The starting design was a 125-residue nanobody set against a YbjN domain-containing protein from Eubacteriales. Its CDR3 lay along the edge of a target strand, while CDR2 rested against a neighboring helix. All structures and binding effects described here were computed, and none was measured in a laboratory.

Target sequence: MSLFRLLYEILSQNGWEFDFDDKNGIIKLEISGINTDFYSFLLVDEEQESLLCNTHIKQRIPPSKRLEVCDFMCRVNYELVNGNLEMDMDNGEIRYRTYLDLADAHPSQDQILNVIWNGVVGFDTYYPGLMKLIYGDYTAEEAAAFCSEDI

Starting nanobody: QVQLVESGGGSVQAGGSLRLSCAASGNISSIKTIGWFRQGPGKEREGVASIHRRYDPIYYTDSVKGRFTISQDNAKNTIYLQMNSLKPEDTAMYFCAGGTNRQRLKLSEDDVNYWGRGTQVTVSS

Predicted structure:
Amino acid sequence: MSLFRLLYEILSQNGWEFDFDDKNGIIKLEISGINTDFYSFLLVDEEQESLLCNTHIKQRIPPSKRLEVCDFMCRVNYELVNGNLEMDMDNGEIRYRTYLDLADAHPSQDQILNVIWNGVVGFDTYYPGLMKLIYGDYTAEEAAAFCSEDI
Amino acid sequence: QVQLVESGGGSVQAGGSLRLSCAASGNISSIKTIGWFRQGPGKEREGVASIHRRYDPIYYTDSVKGRFTISQDNAKNTIYLQMNSLKPEDTAMYFCAGGTNRQRLKLSEDDVNYWGRGTQVTVSS
Repeated sequence: MSLFRLLYEILSQNGWEFDFDDKNGIIKLEISGINTDFYSFLLVDEEQESLLCNTHIKQRIPPSKRLEVCDFMCRVNYELVNGNLEMDMDNGEIRYRTYLDLADAHPSQDQILNVIWNGVVGFDTYYPGLMKLIYGDYTAEEAAAFCSEDI
Repeated sequence: QVQLVESGGGSVQAGGSLRLSCAASGNISSIKTIGWFRQGPGKEREGVASIHRRYDPIYYTDSVKGRFTISQDNAKNTIYLQMNSLKPEDTAMYFCAGGTNRQRLKLSEDDVNYWGRGTQVTVSS
């Protein structure tokens, strides 16, 4: 059984709601967070035996804010243990990327769930600071500190 | 089928504390998100706090942040709401609620599958 087919079977057997793009090897999940809705794309690299999850929001970063968001992401990413925020500088698409290196092993159900949830929880944690940076009057430093306040 | 049973309600002076408990029984593995709602006299029911049974984060409504703490004890299948610095406006019937939707971090009223009977909290000035 391919790793991609294994993911499909695990998610289906556990009652997850998702879109399955067999042609492109992509599973799409919609997950409601605390602060916003997230769109996660689960991808398999069969040759390298790895699982990648890209978690997005609907909003693109406006051109005038992209450098400040880079500053924000740099501050946040330095403290992250699992995954990172990334932005396409040309179109403003922002995502939280997680992955799992399987190293010739089959993933457990919990490992699959964690790679998805770490992305959603990670992005949800920093989403309020991102919004205060884009729409409010926070600097990148203030926005990053705002998200870390309860640490 | 799941049953949720609240306890710990009562009367307290403003500034006091109460701890609510919610014991879950039945098919509890189906519950993904669990939390507390409240309904004050003549008001609509509102979400107070919720926790995902496996993952962080925890949700609190703004009016209780810093005063209320939700926690869980999975060995006892029980969640708690520690309510400190209580105010008269916290007076309400408090309901334990559970949702089964795997794709929600926060429990909204529309996602609730199981309700407890409620426990009264009265805060006098």

Numbering runs sequentially along each chain, with no antibody scheme. Binder Gln103 and Leu105 formed backbone hydrogen bonds with target Ser32, and binder Arg54 and Tyr55 reached the helix carrying target Trp117. Each step altered the template, meaning the best design up to that point.

The first replacement was p.Lys32Asn in CDR1, where the lysine had no lasting contact with the target. Predicted affinity increased greatly, and this became the template. Asparagine made no lasting contact either, so the contacts did not explain the gain.

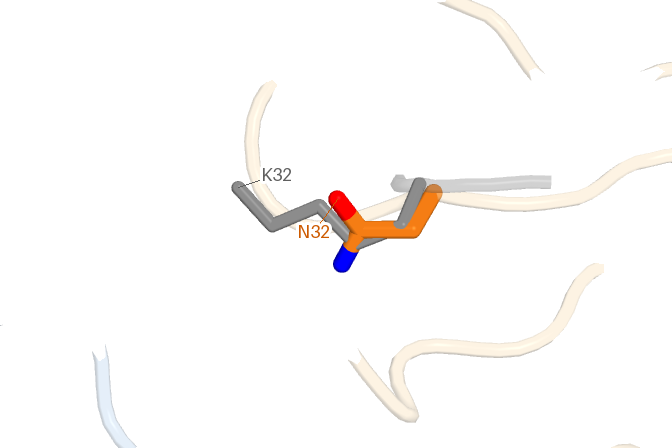
Binder p.Lys32Asn, with the old side chain gray and the new one orange; target residues, blue in these close-ups, are too distant to appear here. Throughout, dashed lines are the polar contacts of just the one model drawn; the text follows the consensus of the predictions, so the two can differ.

Next came p.His52Phe in CDR2, at a histidine that only grazed target Trp117. The calculation favored it, and it was kept. Phenylalanine settled against Trp117, probably because a nonpolar ring suited the indole. Binder Arg54 also reached Trp117 as Leu105 left it, and Tyr55 gained a hydrogen bond to target Asn118.

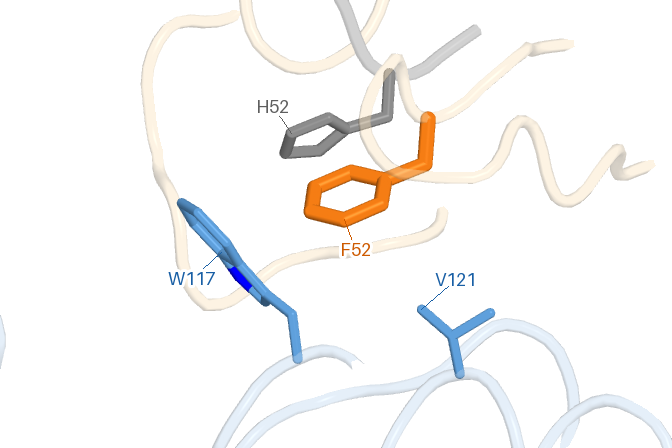
Binder p.His52Phe with target Trp117 and Val121.

In CDR3, p.Gln103Trp replaced a glutamine that touched target Trp16 and Ile31 and hydrogen-bonded to the backbones of Glu17, Glu30 and Ser32. The variant was predicted to bind far worse and was dropped. It could not be placed reliably on the target. A bulky indole probably could neither fit this spot nor reproduce the amide's hydrogen bonds.

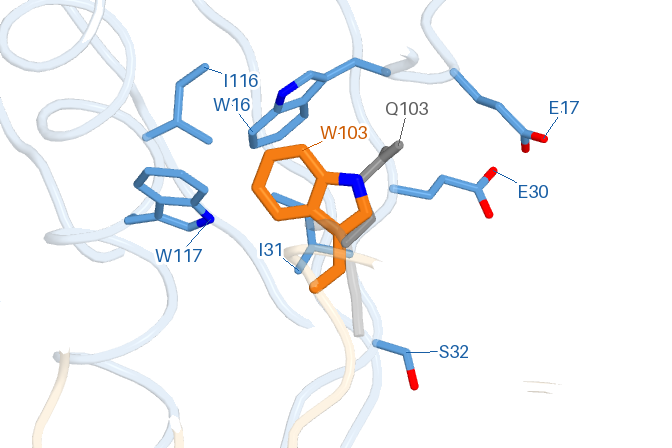
Binder p.Gln103Trp laid onto the earlier pose, with target residues including Trp16, Glu17, Glu30 and Ile31.

The neighboring replacement, p.Arg102Ile, removed an arginine that contacted target Asn14, Trp16 and Trp117, with hydrogen bonds to Asn14 and, through its backbone, Trp117. Predicted affinity was essentially unchanged, so the template stayed. Isoleucine lost the hydrogen bonds but still lay against both tryptophans, suggesting that nonpolar contact supplied much of this position's value.

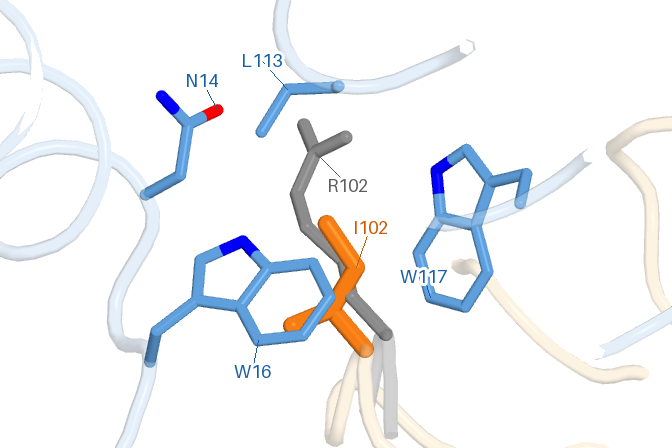
Binder p.Arg102Ile with target Asn14, Trp16, Leu113 and Trp117.

With p.Tyr59Arg, the step moved to a CDR2 tyrosine resting on target Ile34. By the model, this variant was much less likely to bind, and it was set aside. Arginine still reached Ile34, while binder Arg102 lost some contact with target Asn14. A flexible, charged chain was presumably a poorer cover for isoleucine than an aromatic ring.

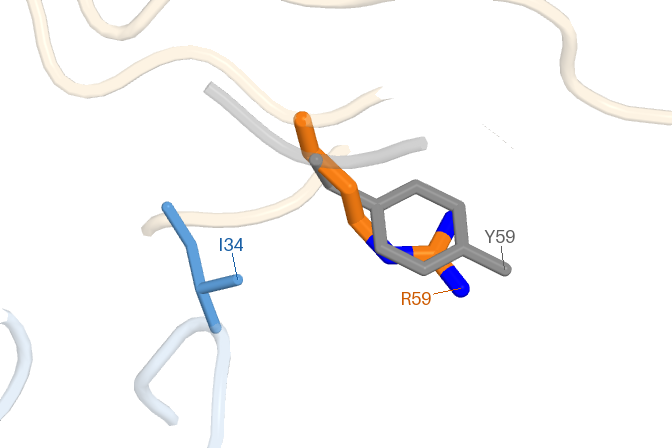
Binder p.Tyr59Arg with target Ile34.

Also in CDR2, p.Pro57Ser replaced a proline that leaned on target Val121. The variant was predicted to bind better and became the template. Serine only brushed Ile34 and Val121, but binder Asn32 now met Trp117, and Arg54 took over from Tyr55 in hydrogen-bonding to target Asn114. Removing proline's constraint may have let the loop settle differently.

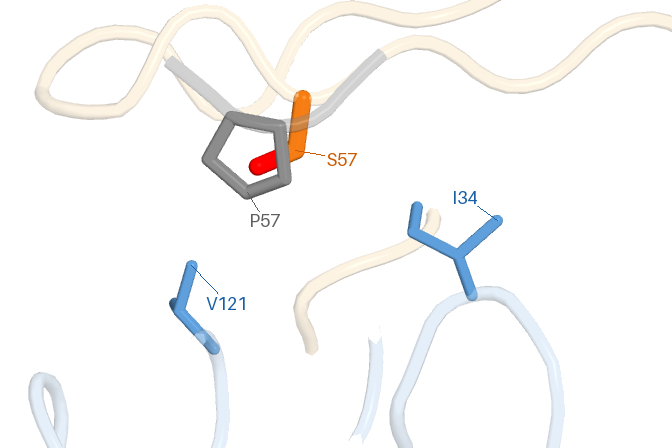
Binder p.Pro57Ser with target Ile34 and Val121.

The step p.Leu105Gly stripped the side chain from a CDR3 leucine that contacted target Gly33, Ile34, Val120 and Val121 while pairing its backbone with Ser32. The calculation strongly disfavored it, and leucine stayed. No dependable binding arrangement emerged, probably because glycine left the hydrophobic patch between strand and helix unfilled.

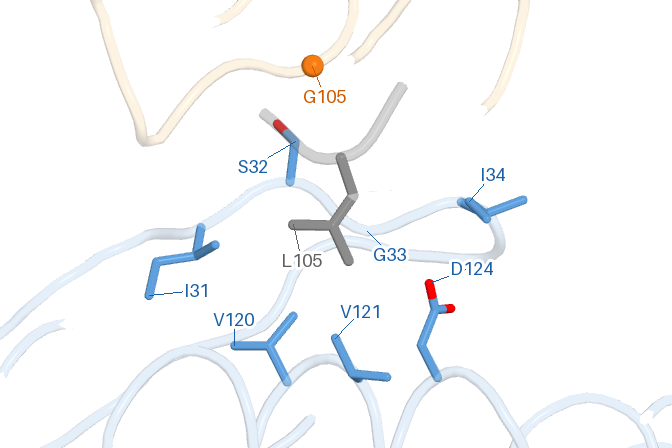
Binder p.Leu105Gly with target residues including Ser32, Ile34, Val120 and Val121.

Then p.Leu105Ser put a small polar residue in place of that leucine and its contacts with Ile34 and the two valines. Predicted affinity fell steeply, and the template was unchanged. The model again found no convincing placement. Serine seemed too short and too polar for the patch.

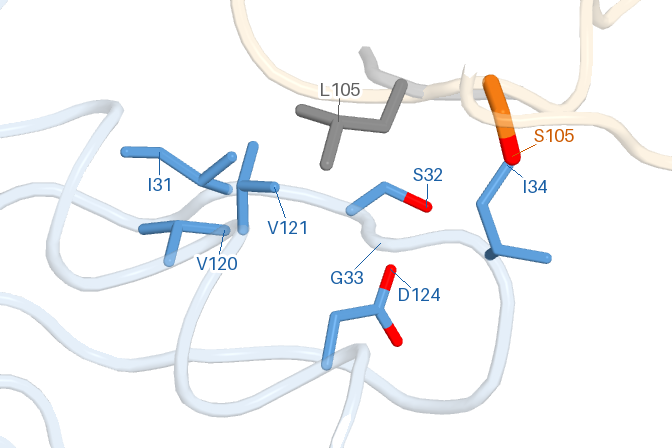
Binder p.Leu105Ser laid onto the earlier pose, with target residues including Ile34, Val120 and Val121.

Back in CDR2, p.Arg54Tyr exchanged an arginine that hydrogen-bonded to target Asn114 and lay against Trp117. This was expected to hurt binding and was not kept. Tyrosine held the Trp117 contact, but the Asn114 bond passed to binder Tyr55, and Asn32 lost Trp117. Arginine's long, flexible chain may have served both target residues more easily.

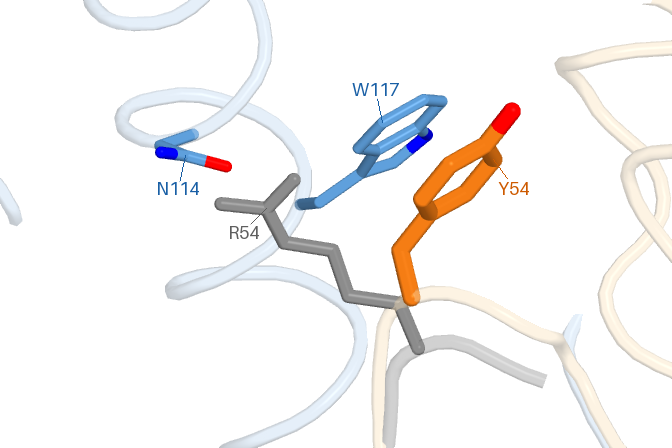
Binder p.Arg54Tyr with target Asn114 and Trp117.

The replacement p.Leu105Asp introduced a charge where leucine had met target Ile34, Val120 and Val121. It was predicted to bind far worse and was discarded. No reliable complex was obtained. Burying a carboxylate among nonpolar groups is costly, and nearby target Asp124 may have added repulsion.

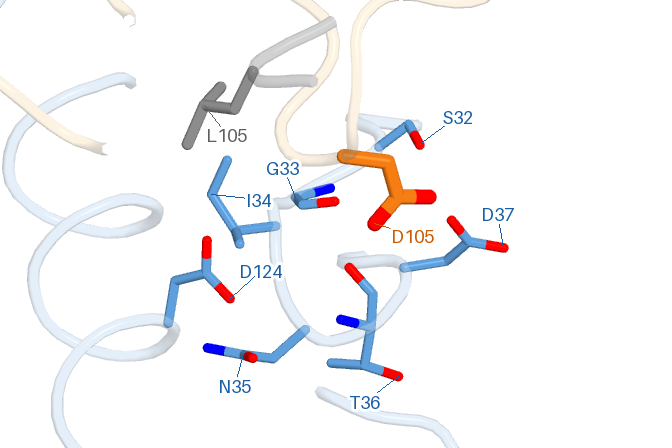
Binder p.Leu105Asp laid onto the earlier pose, with target residues including Ile34, Asp37 and Asp124.

With p.Leu105Gln, a longer, neutral side chain replaced the leucine bridging target Ile34 and the helix valines. The model rated binding much less likely, so leucine remained. Glutamine kept the Ser32 backbone pairing, touched Gly33, Ile34 and Trp117, and hydrogen-bonded to Asp124. However, it missed both valines, and binder Asn32, Arg54 and Arg102 lost side-chain contact with Trp117. A new polar bond apparently could not make up for lost hydrophobic filling.

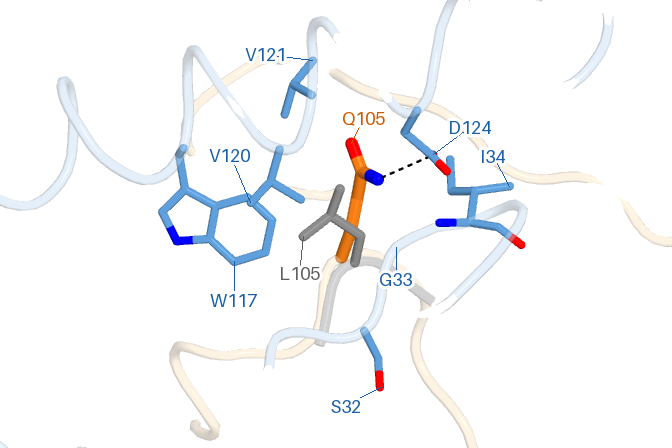
Binder p.Leu105Gln with target residues including Ile34, Val120, Val121 and Asp124.

The step p.Phe52His restored the original residue where phenylalanine now touched both target Trp117 and Val121. Predicted affinity decreased sharply, and phenylalanine was retained. Histidine held no persistent contact, binder Asn32 and Arg54 left Trp117, and Tyr55 lost its bond to Asn118, although Arg54 gained a salt bridge to target Asp110. The phenyl ring appeared to organize its neighbors on the helix.

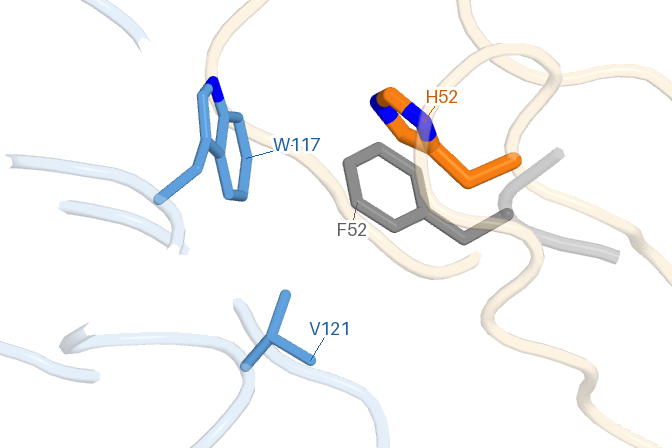
Binder p.Phe52His with target Trp117 and Val121.

Next, p.Gln103Lys replaced the glutamine that touched target Trp16, Glu17 and Ile31 and bonded to the Glu17, Glu30 and Ser32 backbones. The calculation disfavored it, leaving the template as it was. Lysine kept Ile31 and the bonds to Glu17 and Ser32 but lost Trp16 and the Glu30 bond. The site seemed to suit an amide, which can both donate and accept hydrogen bonds, whereas lysine's side chain only donates.

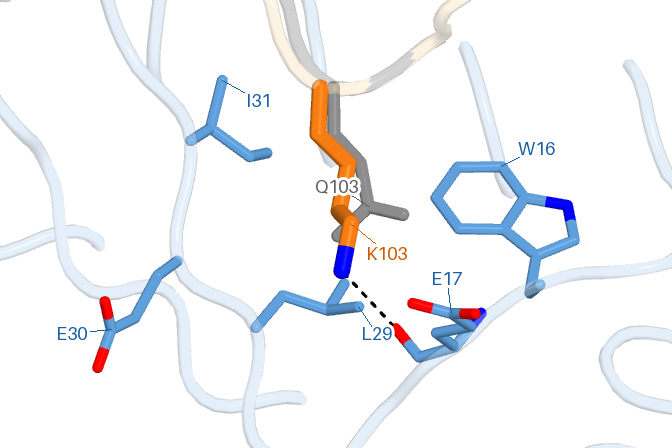
Binder p.Gln103Lys with target Trp16, Glu17, Leu29, Glu30 and Ile31.

In p.Tyr55Asn, the outgoing CDR2 tyrosine had covered target Trp117 and Val121 and hydrogen-bonded to Asn118. The variant was predicted to bind worse and was not adopted. Asparagine only skimmed the two hydrophobic residues and made no bond to Asn118, while binder Phe52 lost Val121. It probably lacked the necessary reach and ring surface.

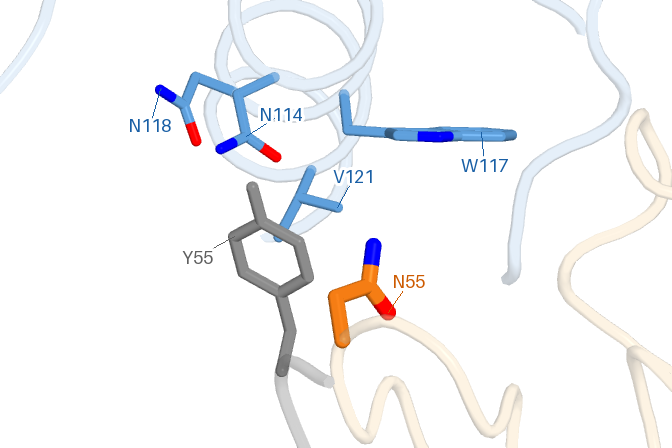
Binder p.Tyr55Asn with target Asn114, Trp117, Asn118 and Val121.

The replacement p.Phe52Tyr added a hydroxyl to the ring lying against target Trp117 and Val121. Predicted affinity decreased, so phenylalanine stayed. Tyrosine kept Trp117 but lost Val121, and, as with histidine, binder Asn32 and Arg54 left Trp117 and Tyr55 lost its Asn118 bond. Both results suggested a site that preferred a wholly nonpolar ring.

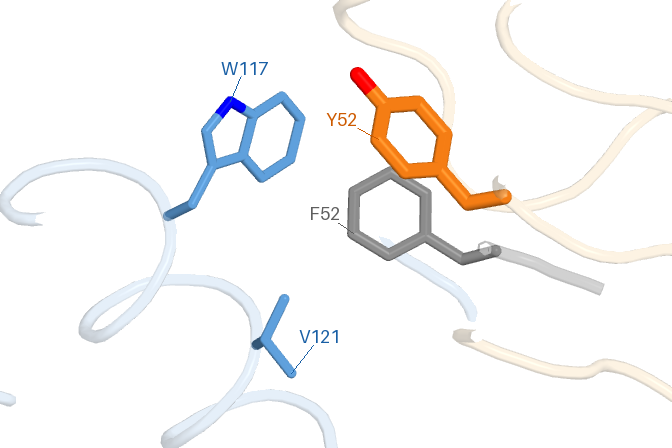
Binder p.Phe52Tyr with target Trp117 and Val121.

In CDR2, p.Ile58Phe enlarged an isoleucine that had only marginal contact with target Ile34. The calculation showed no real difference, and the template stood. Phenylalanine was just as peripheral, which probably explained the indifference.

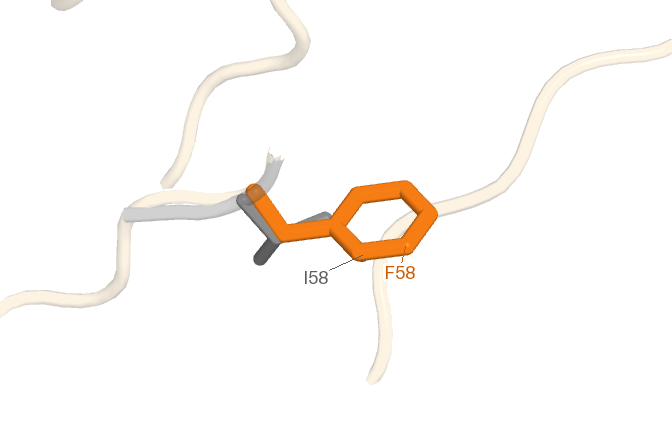
Binder p.Ile58Phe, with no target residue near enough to be drawn.

The best design overall carried p.Lys32Asn, p.His52Phe and p.Pro57Ser. It was predicted to bind far better than the start, with a confidently modelled interface.

Final nanobody: QVQLVESGGGSVQAGGSLRLSCAASGNISSINTIGWFRQGPGKEREGVASIFRRYDSIYYTDSVKGRFTISQDNAKNTIYLQMNSLKPEDTAMYFCAGGTNRQRLKLSEDDVNYWGRGTQVTVSS

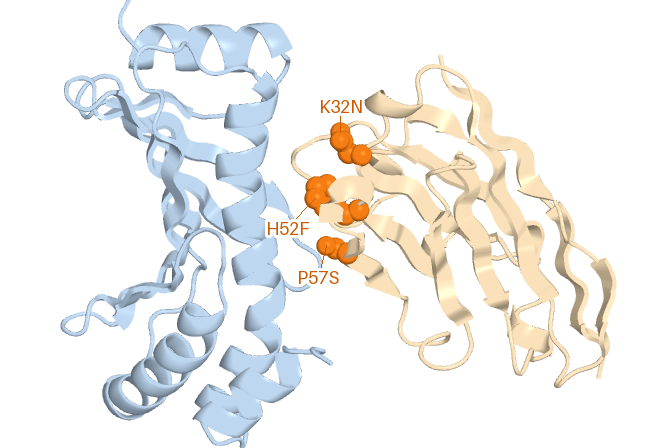
The final complex, with the target pale blue, the binder pale orange and the changed side chains as orange spheres.

The predictions favored a binder that paired its CDR3 backbone with target Ser32 and covered the nonpolar surface of Ile34, Trp117, Val120 and Val121. On the binder, that meant hydrophobic leucine at 105, a nonpolar aromatic ring at 52, and tyrosines at 55 and 59. Favored polar contacts came from the amide of Gln103 to the target backbone and from Arg54 to target Asn114. Asparagine at 32 and serine at 57 were preferred for less clear reasons, while 58 and 102 tolerated the hydrophobic replacements tried. The calculations argued against small, polar or charged residues at 105, indole bulk or positive charge at 103, polar rings at 52, tyrosine at 54, and trading the rings at 55 and 59 for polar chains.